Engineer: A tyrosine on a helix stands out in this site on Armadillo repeat-containing protein 8 from Pyramimonas obovata. The binder is a nanobody, and both chains are numbered sequentially, with no antibody scheme.

The target, possibly one domain of the protein, is: MQQNPIALQAPVEPLVKLLRTGDVEEKSYAARALRSLAGNPSEKVAIVRAGAVDPLLELLRTADAPGKAAAAGALGSLIGNNASRGIIARAGAVDPLTQLTRTGNTMGRACATKALVHLNAPHHVK

The starting binder is: QVQLVESGGGLVQAGGSLRLSCAASGSISKFFAMGWYRQAPGKQRELVAAIYPFVGTNYADSVKGRFTLSRDNAKNTVYLQMNSLKPEDTAVYYCNVLFEGLYWGQGTQVTVSS

Predicted starting complex, target first:
């Protein structure tokens, strides 16, 4: 009668630190890792509480195309509850996500569109 | 899907050493995190050691200086070298990876006799 293993306690704080202070490759890695963790609803809360939203937005504004796609994907995964959605919108996510729908690589455009739908923001090509 | 196969557990006297291995069915260079947790009877599962590319290796305070986590990307294997073992290290040790999701091995028993 072996019990199922308990879910991995994820390395949220170290990943958020890397997202703030790493180089371009390290920040992209951290964003992709946080996106993967955010597939678990309990991890979404921990990631937001660790302060990931602001450095993800900075990555979304300033990175190369793969980094922007990683940031958009992570943000989109975090928009799974009402508190996170509000926090991400108030932090200014709509404008850079909207720009990415027009200027991003294929993955970036897809991630940005999905994130905007979750933020309840219209996606328009003008 | 990732499959993980642990090996290297067993019975050892206090002060002894064991090396645990965790072989993955896919390329571990793509994993975001790899490591080991342990659970002793009647206790909660606890982190033993985890490696995060670009971040480094985290160890539980109770094992620092005695355990060493390493990986071999060519063999798709993560190792836990356990030295100076104590009876308190007795537990089921679980390999864990983060990739597209969280994956766990079935566990390997380590028993340290006094």
């Amino acid at each position: 009668m072996q019990q199922n293993p308990i879910a991995l306690q994820a390395p949220v704080e170290p990943l958020v630190k890397l997202l703030r202070t790493g180089d371009v490759e390290e920040k992209s890695y951290a964003a992709r890792a946080l996106r993967s963790l955010a597939g678990n609803p309990s991890e979404k809360v921990a990631i937001v509480r660790a302060g990931a939203v602001d450095p993800l937005l900075e990555l979304l504004r300033t990175a190369d195309a793969p980094g922007k796609a990683a940031a958009a994907g992570a943000l989109g995964s975090l928009i799974g509850n009402n508190a996170s959605r509000g926090i991400i919108a108030r932090a200014g996510a709509v404008d850079p996500l909207t720009q990415l729908t027009r200027t991003g690589n294929t993955m970036g455009r897809a991630c940005a569109t999905k994130a905007l739908v979750h933020l309840n923001a219209p996606h328009h090509v003008k | 899907q990732v499959q993980l196969v642990e090996s290297g557990g067993g019975l050892v006297q206090a002060g002894g050493s064991l090396r645990l291995s965790c072989a993955a069915s896919g390329s571990i260079s793509k994993f975001f995190a790899m490591g080991w947790y342990r659970q002793a009877p009647g206790k909660q599962r606890e982190l033993v050691a985890a490696i995060y590319p670009f971040v480094g290796t985290n160890y539980a305070d109770s094992v620092k200086g005695r355990f060493t986590l390493s990986r071999d990307n060519a063999k798709n294997t993560v190792y836990l070298q356990m030295n100076s073992l104590k009876p308190e290290d007795t537990a089921v040790y679980y390999c864990n990876v983060l990739f597209e999701g969280l994956y766990w091995g079935q566990g390997t028993q380590v028993t340290v006799s006094s």

What surrounds that tyrosine?

Analyst: All the complexes here are computed models, so every outcome is a prediction rather than a measurement. Target Tyr29 lies against the binder's Phe32 in CDR1 and Pro53 and Phe54 in CDR2. CDR3 meets target Ser36 and Leu37, while the framework's Tyr37, Arg45 and Trp104 cover part of a target loop running from Pro5 to Pro11.

Engineer: What does Y52S/V55L/G101S do?

Analyst: Predicted binding is about unchanged, and the starting design remains the parent. In CDR2, Tyr52 rests on target Pro11, whereas Ser52 only grazes Tyr29. Position 55 exchanges target Leu18 for Pro14 and Leu15, and position 101 in CDR3 just brushes target Ser36 either way. Losses and gains may cancel, but the binder also shifts, so the effects are hard to separate.

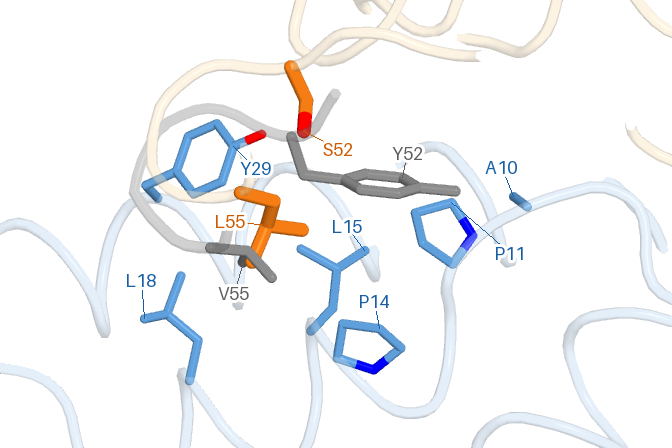
V55L and Y52S near target Pro11, Pro14, Leu15, Leu18 and Tyr29, with old side chains gray, new ones orange and target residues blue. Each close-up shows one of several predicted models, with close polar atoms joined by dashes; the text goes by what most predictions agree on, which may be fewer bonds.

Engineer: How does F32N fare in CDR1?

Analyst: It is predicted to impair binding. Phe32 lies against target Tyr29, Arg32, Ala33 and Ser36, and its backbone hydrogen-bonds to Tyr29. The mutant cannot be placed reliably, but a small polar amide is probably a poor cover for this partly nonpolar patch.

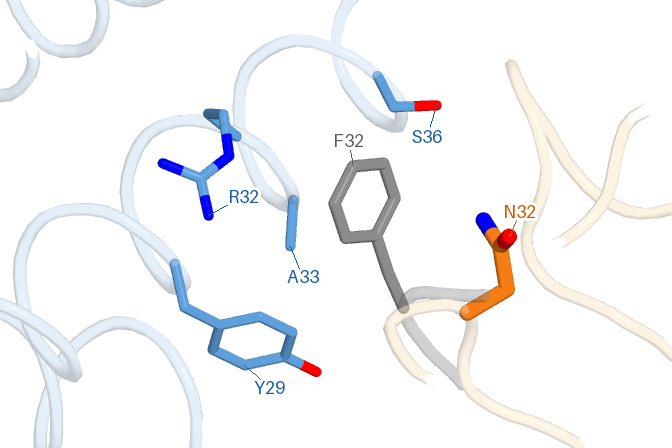
F32N laid onto the parent's pose, beside target Tyr29, Arg32, Ala33 and Ser36.

Engineer: And F32L at the same position?

Analyst: It is predicted to improve binding and becomes the parent. Leu32 keeps the backbone hydrogen bond and the packing with target Tyr29 and Arg32, though not the packing with Ala33 and Ser36. Reduced contact does not explain a gain. Leucine may simply fit more easily while retaining the hydrophobic character that asparagine lacks.

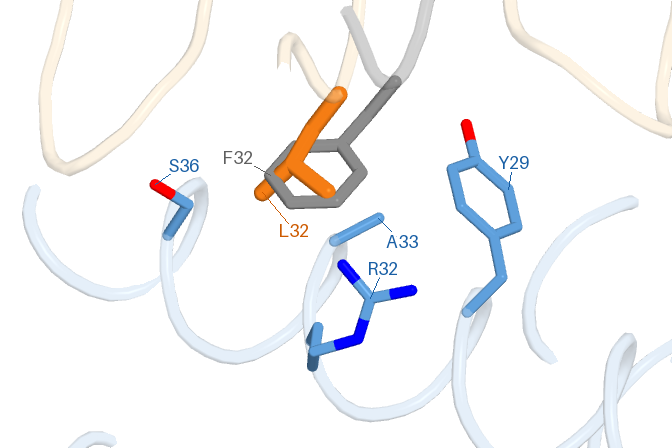
F32L with target Tyr29, Arg32, Ala33 and Ser36.

Engineer: With Leu32 in place, what about Y52T?

Analyst: That mutant is a poorer predicted binder. In this parent, Tyr52 spreads across Leu8, Ala10 and Pro11 of the target loop. No dependable arrangement emerges with threonine, which may be too short to replace the ring.

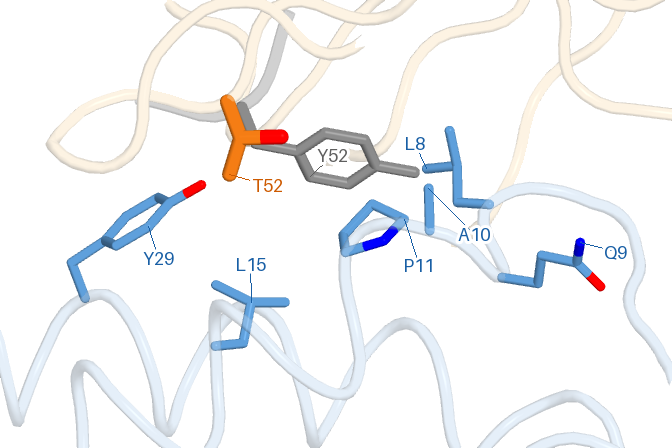
Y52T beside target Leu8, Gln9, Ala10 and Pro11.

Engineer: What happens with F54R?

Analyst: It is strongly disfavored by the calculation. Binder Phe54 sits against target Leu18, Glu25, Glu26 and Tyr29, and the mutant's position is uncertain. The glutamates might seem to invite a positive charge, but the ring probably uses their carbon portions, along with the leucine and tyrosine, as a nonpolar surface.

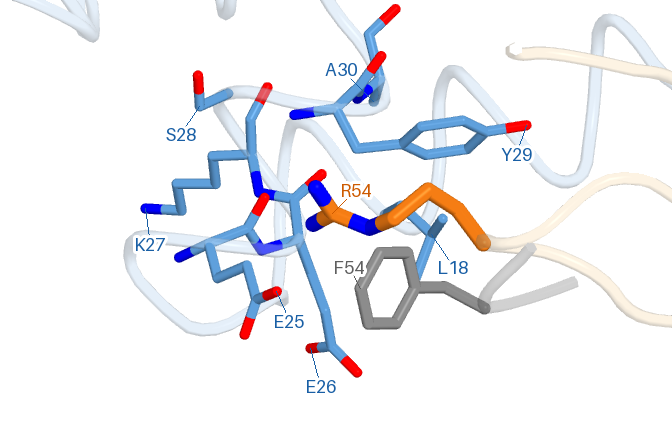
F54R superimposed on the parent's pose, near target Leu18, Glu25, Glu26 and Tyr29.

Engineer: How does Y52V compare with the parent?

Analyst: It is predicted to destabilize the complex greatly. Tyrosine's packing with target Leu8, Ala10 and Pro11 gives way to no trustworthy binding mode. Valine is a nonpolar counterpart of threonine, so threonine's polarity is unlikely to be the whole problem at this position.

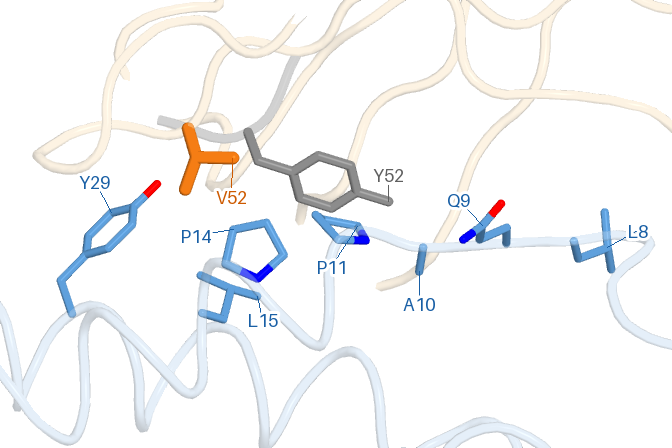
Y52V near target Leu8, Ala10, Pro11 and Tyr29.

Engineer: What about V55W, further along CDR2?

Analyst: The modelled interface deteriorates sharply. The parent's Val55 nestles against target Pro11 and Pro14, while the tryptophan mutant has no well-defined placement. Leucine is tolerated here in the earlier triple mutant, so I suspect the bulky, rigid indole exceeds the available room.

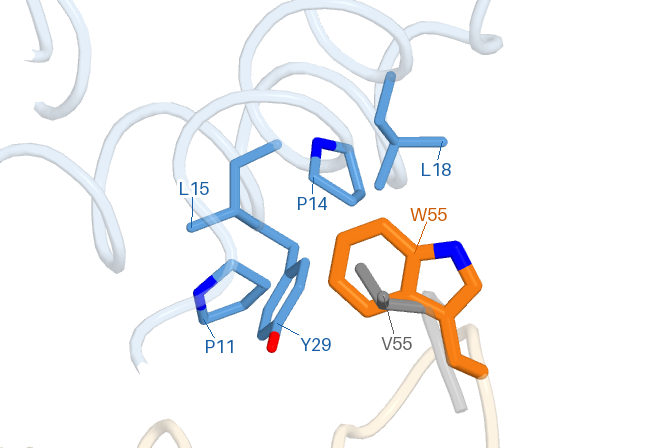
V55W among target Pro11, Pro14, Leu15 and Leu18.

Engineer: What does G101P do in CDR3?

Analyst: It makes no appreciable difference to predicted binding and is not kept. Neither glycine nor proline holds a steady contact, yet the binder moves. Its Phe31 gains target Glu25, its Leu47 gains Leu8, and its Asn58 hydrogen-bonds to the backbone of Gln9. Meanwhile, binder Leu32 loses its hydrogen bond to Tyr29 and its packing with Tyr29 and Arg32. The trade appears roughly even.

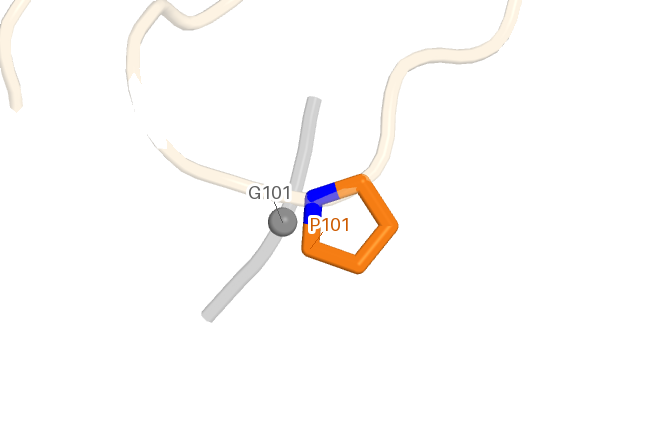
G101P with the parent laid onto the new pose, and no target residue near enough to draw.

Engineer: And Y52I?

Analyst: It is a far poorer predicted binder. The parent's ring covers target Leu8, Ala10 and Pro11, and no credible complex forms with isoleucine. Threonine, valine and isoleucine all branch at the beta carbon, which may be awkward here. Unbranched serine is tolerated alongside other mutations, so the ring cannot be called indispensable.

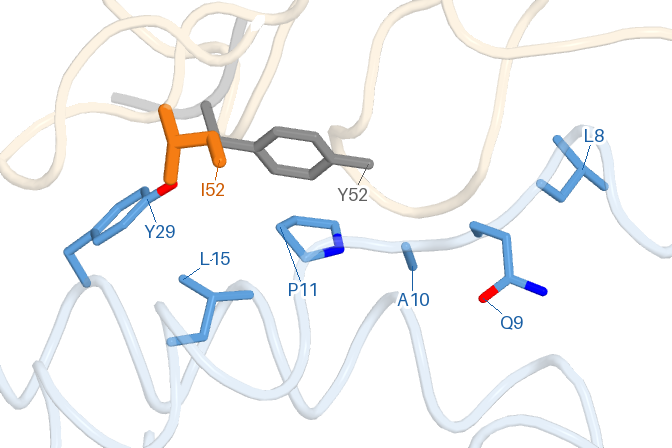
Y52I alongside target Leu8, Gln9, Ala10 and Pro11.

Engineer: What comes of L32Y/V97T/L98Y?

Analyst: It is predicted to impair binding severely. In the parent, Leu32 engages target Tyr29 and Arg32, while CDR3's Val97 skims Leu8 and its Leu98 skims Leu8 and Ser36. The mutant's contacts cannot be read with confidence. The tyrosines might crowd the target helix, but no single mutation can take the blame.

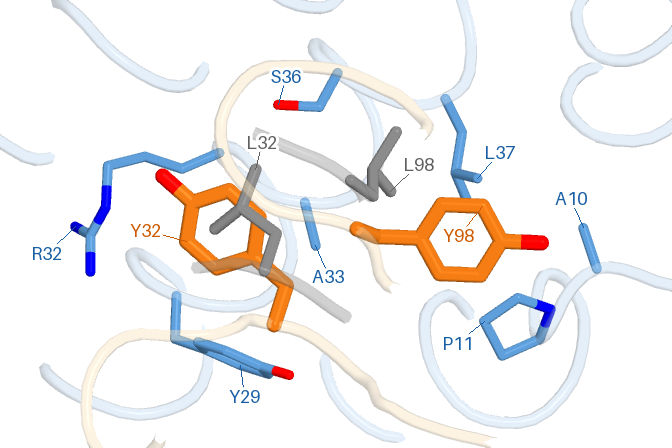
L32Y and L98Y with target Tyr29, Arg32, Ala33, Ser36 and Leu37.

Engineer: How about L32Y/P53I/N96L?

Analyst: The calculation strongly disfavors it. The parent's Leu32 and Pro53 both lean on target Tyr29, and its Asn96 in CDR3 meets Leu8. The mutant finds no settled position. Changing both neighbors of Tyr29 could be costly, though a contribution from N96L cannot be excluded.

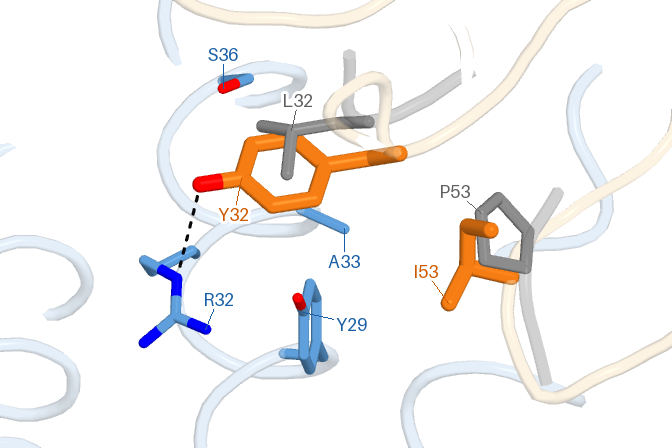
L32Y and P53I near target Tyr29, Arg32, Ala33 and Ser36.

Engineer: What does P53S do by itself?

Analyst: It is predicted to destabilize the complex substantially. Pro53 lies against the ring of target Tyr29, and with serine the docking becomes uncertain. Proline offers a nonpolar ring and also restricts the backbone, so serine may sacrifice both the contact and the shape of CDR2.

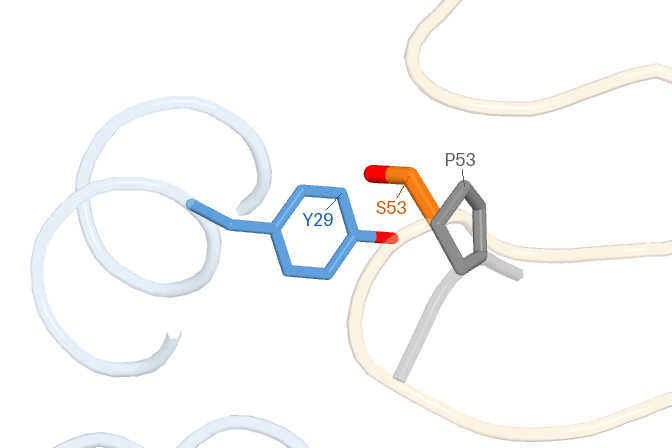
P53S overlaid on the parent's pose, next to target Tyr29.

Engineer: What is the outcome for V55F?

Analyst: This mutant is a much poorer predicted binder. Valine's fit against target Pro11 and Pro14 is replaced by no reliable arrangement. Together with tryptophan, this suggests that the spot accommodates aliphatic side chains more readily than aromatic rings.

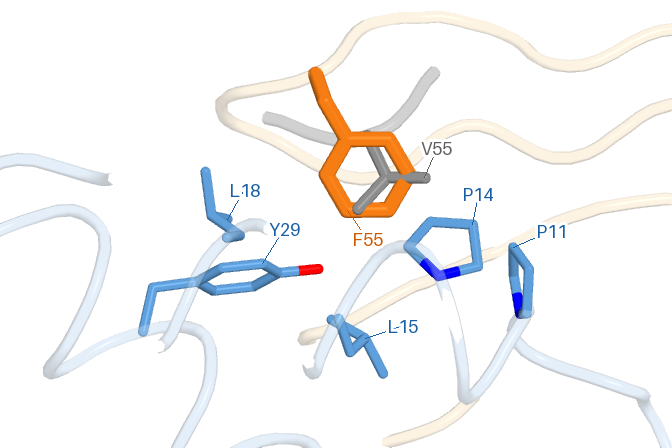
V55F beside target Pro11, Pro14, Leu15 and Leu18.

Engineer: And E100D in CDR3?

Analyst: It is favored by the calculation, so the parent now carries F32L/E100D. Neither glutamate nor aspartate makes a persistent contact with the target, leaving the gain unexplained. The shorter side chain keeps the charge and might influence the loop's conformation, but that is conjecture.

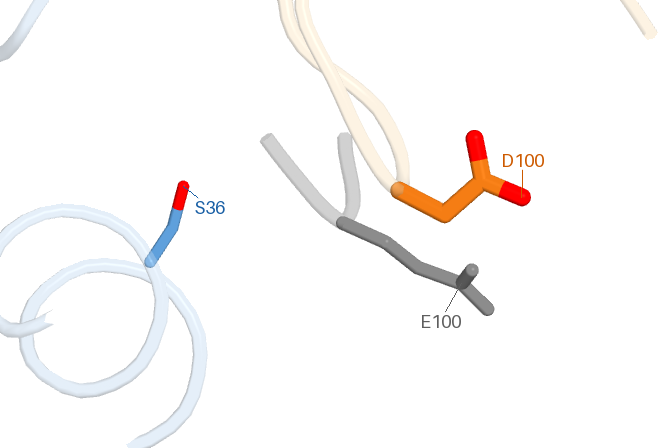
E100D with target Ser36.

Engineer: How does F54L fare on that parent?

Analyst: The modelled interface deteriorates. Leu54 retains target Glu26 and Tyr29 but loses phenylalanine's reach to Leu18 and Glu25. Elsewhere, binder Val55 picks up Leu15, and binder Tyr52 loses a hydrogen bond to the Gln9 backbone. Hydrophobicity alone seems insufficient at 54, where a broad ring spans more of the target.

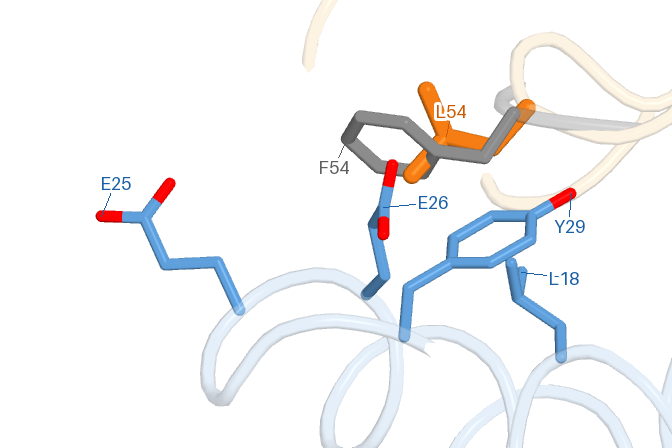
F54L against target Leu18, Glu25, Glu26 and Tyr29.

Engineer: What about P53L?

Analyst: It is predicted to impair binding greatly. Proline's contact with target Tyr29 has no clear successor, because the mutant cannot be positioned with any certainty. Since polar serine and nonpolar leucine both fare badly, proline's particular geometry is probably what matters.

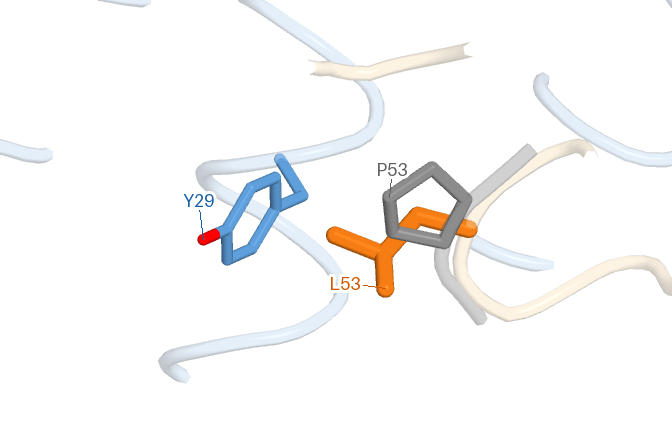
P53L next to target Tyr29.

Engineer: What happens with V55I/N58K/N96M?

Analyst: The modelled interface improves greatly, and this mutant becomes the parent. Where Val55 touches only target Pro14, Ile55 reaches Pro11, Pro14, Leu15 and Leu18, a nonpolar patch that plausibly suits a slightly larger aliphatic group. In CDR2, Asn58 has no lasting contact, but the longer Lys58 hydrogen-bonds to the backbone of target Gln9. Met96 gives up asparagine's contact with Leu8 and makes no steady replacement.

The binder also repositions. Its Arg45 gains target Ile6, its Leu47 gains Gln9, and its Pro53 backbone hydrogen-bonds to Tyr29. Binder Ala33 leaves Leu8, and binder Tyr52 loses its hydrogen bond and packing with Gln9. The credit belongs to the combination, since none of these mutations appears alone.

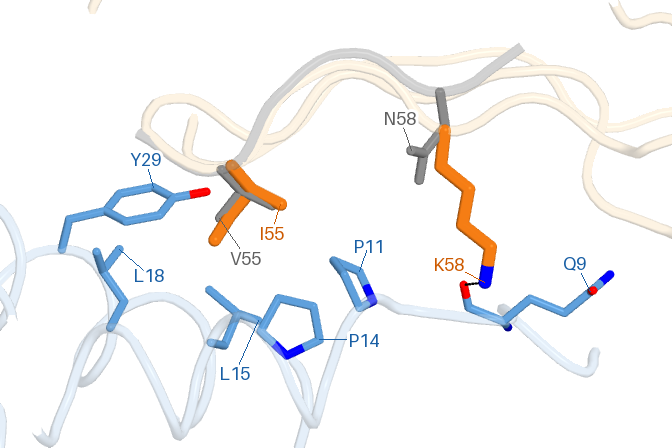
V55I and N58K with target Gln9, Pro11, Pro14, Leu15 and Leu18.

Engineer: What does L98F do?

Analyst: It is predicted to destabilize the complex severely. In this parent, Leu98 fits against target Ala33, Ser36 and Leu37, whereas Phe98 meets Leu8 and Ser36 in a shifted complex. Binder Tyr37 loses its packing and hydrogen bond with Leu8, and binder Leu47 loses Gln9. The binder's Lys30 gains a backbone hydrogen bond to Arg32, its Tyr37 reaches Ile6 and its Tyr52 reaches Gln9, apparently without compensating. The ring may be too large for leucine's place on the helix.

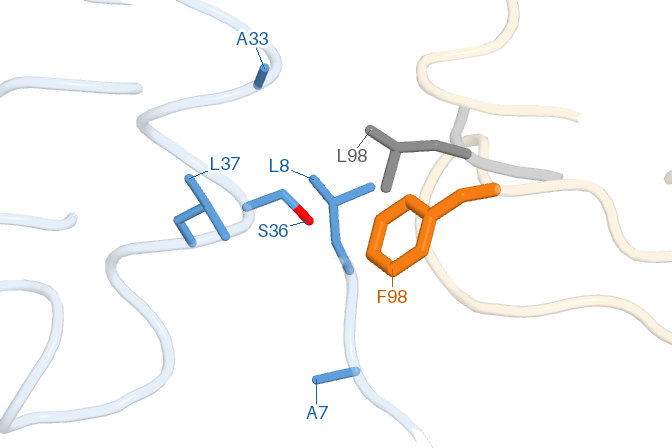
L98F near target Leu8, Ala33, Ser36 and Leu37.

Engineer: Which design comes out best overall?

Analyst: The one carrying F32L/V55I/N58K/N96M/E100D, a far better predicted binder than the start, with a confidently modelled interface.

Its sequence is: QVQLVESGGGLVQAGGSLRLSCAASGSISKFLAMGWYRQAPGKQRELVAAIYPFIGTKYADSVKGRFTLSRDNAKNTVYLQMNSLKPEDTAVYYCMVLFDGLYWGQGTQVTVSS

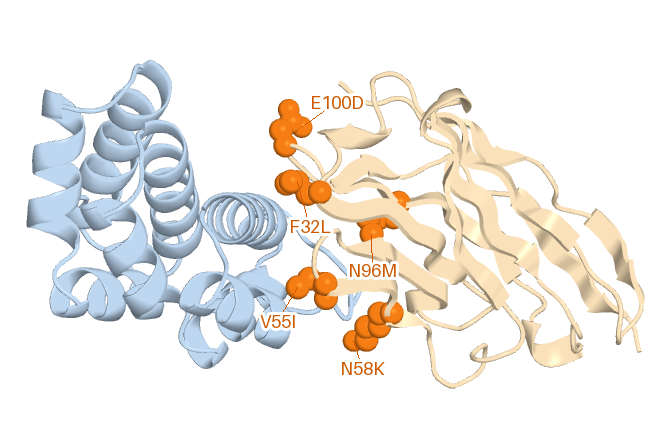
The whole final complex, with the target pale blue, the binder pale orange and side chains that differ from the start as orange spheres.

Engineer: What does this target want from a binder?

Analyst: The predictions favor nonpolar packing around target Tyr29, from leucine at binder position 32, proline at 53 and phenylalanine at 54, supported by backbone hydrogen bonds from 32 and 53. Further along the helix, binder Leu98 covers Ala33, Ser36 and Leu37, and the Phe99 backbone bonds to Ser36. The target loop is held by the binder's Tyr52 and Leu102 and its framework residues Tyr37, Arg45, Leu47 and Trp104.

They also favor, as a set, an aliphatic Ile55 on the proline and leucine patch, Lys58 reaching the Gln9 backbone, and Met96. Asp100 is preferred without an evident contact. They argue against asparagine at 32, beta-branched residues at 52, replacing Pro53, arginine or leucine at 54, and aromatic rings at 55 or 98.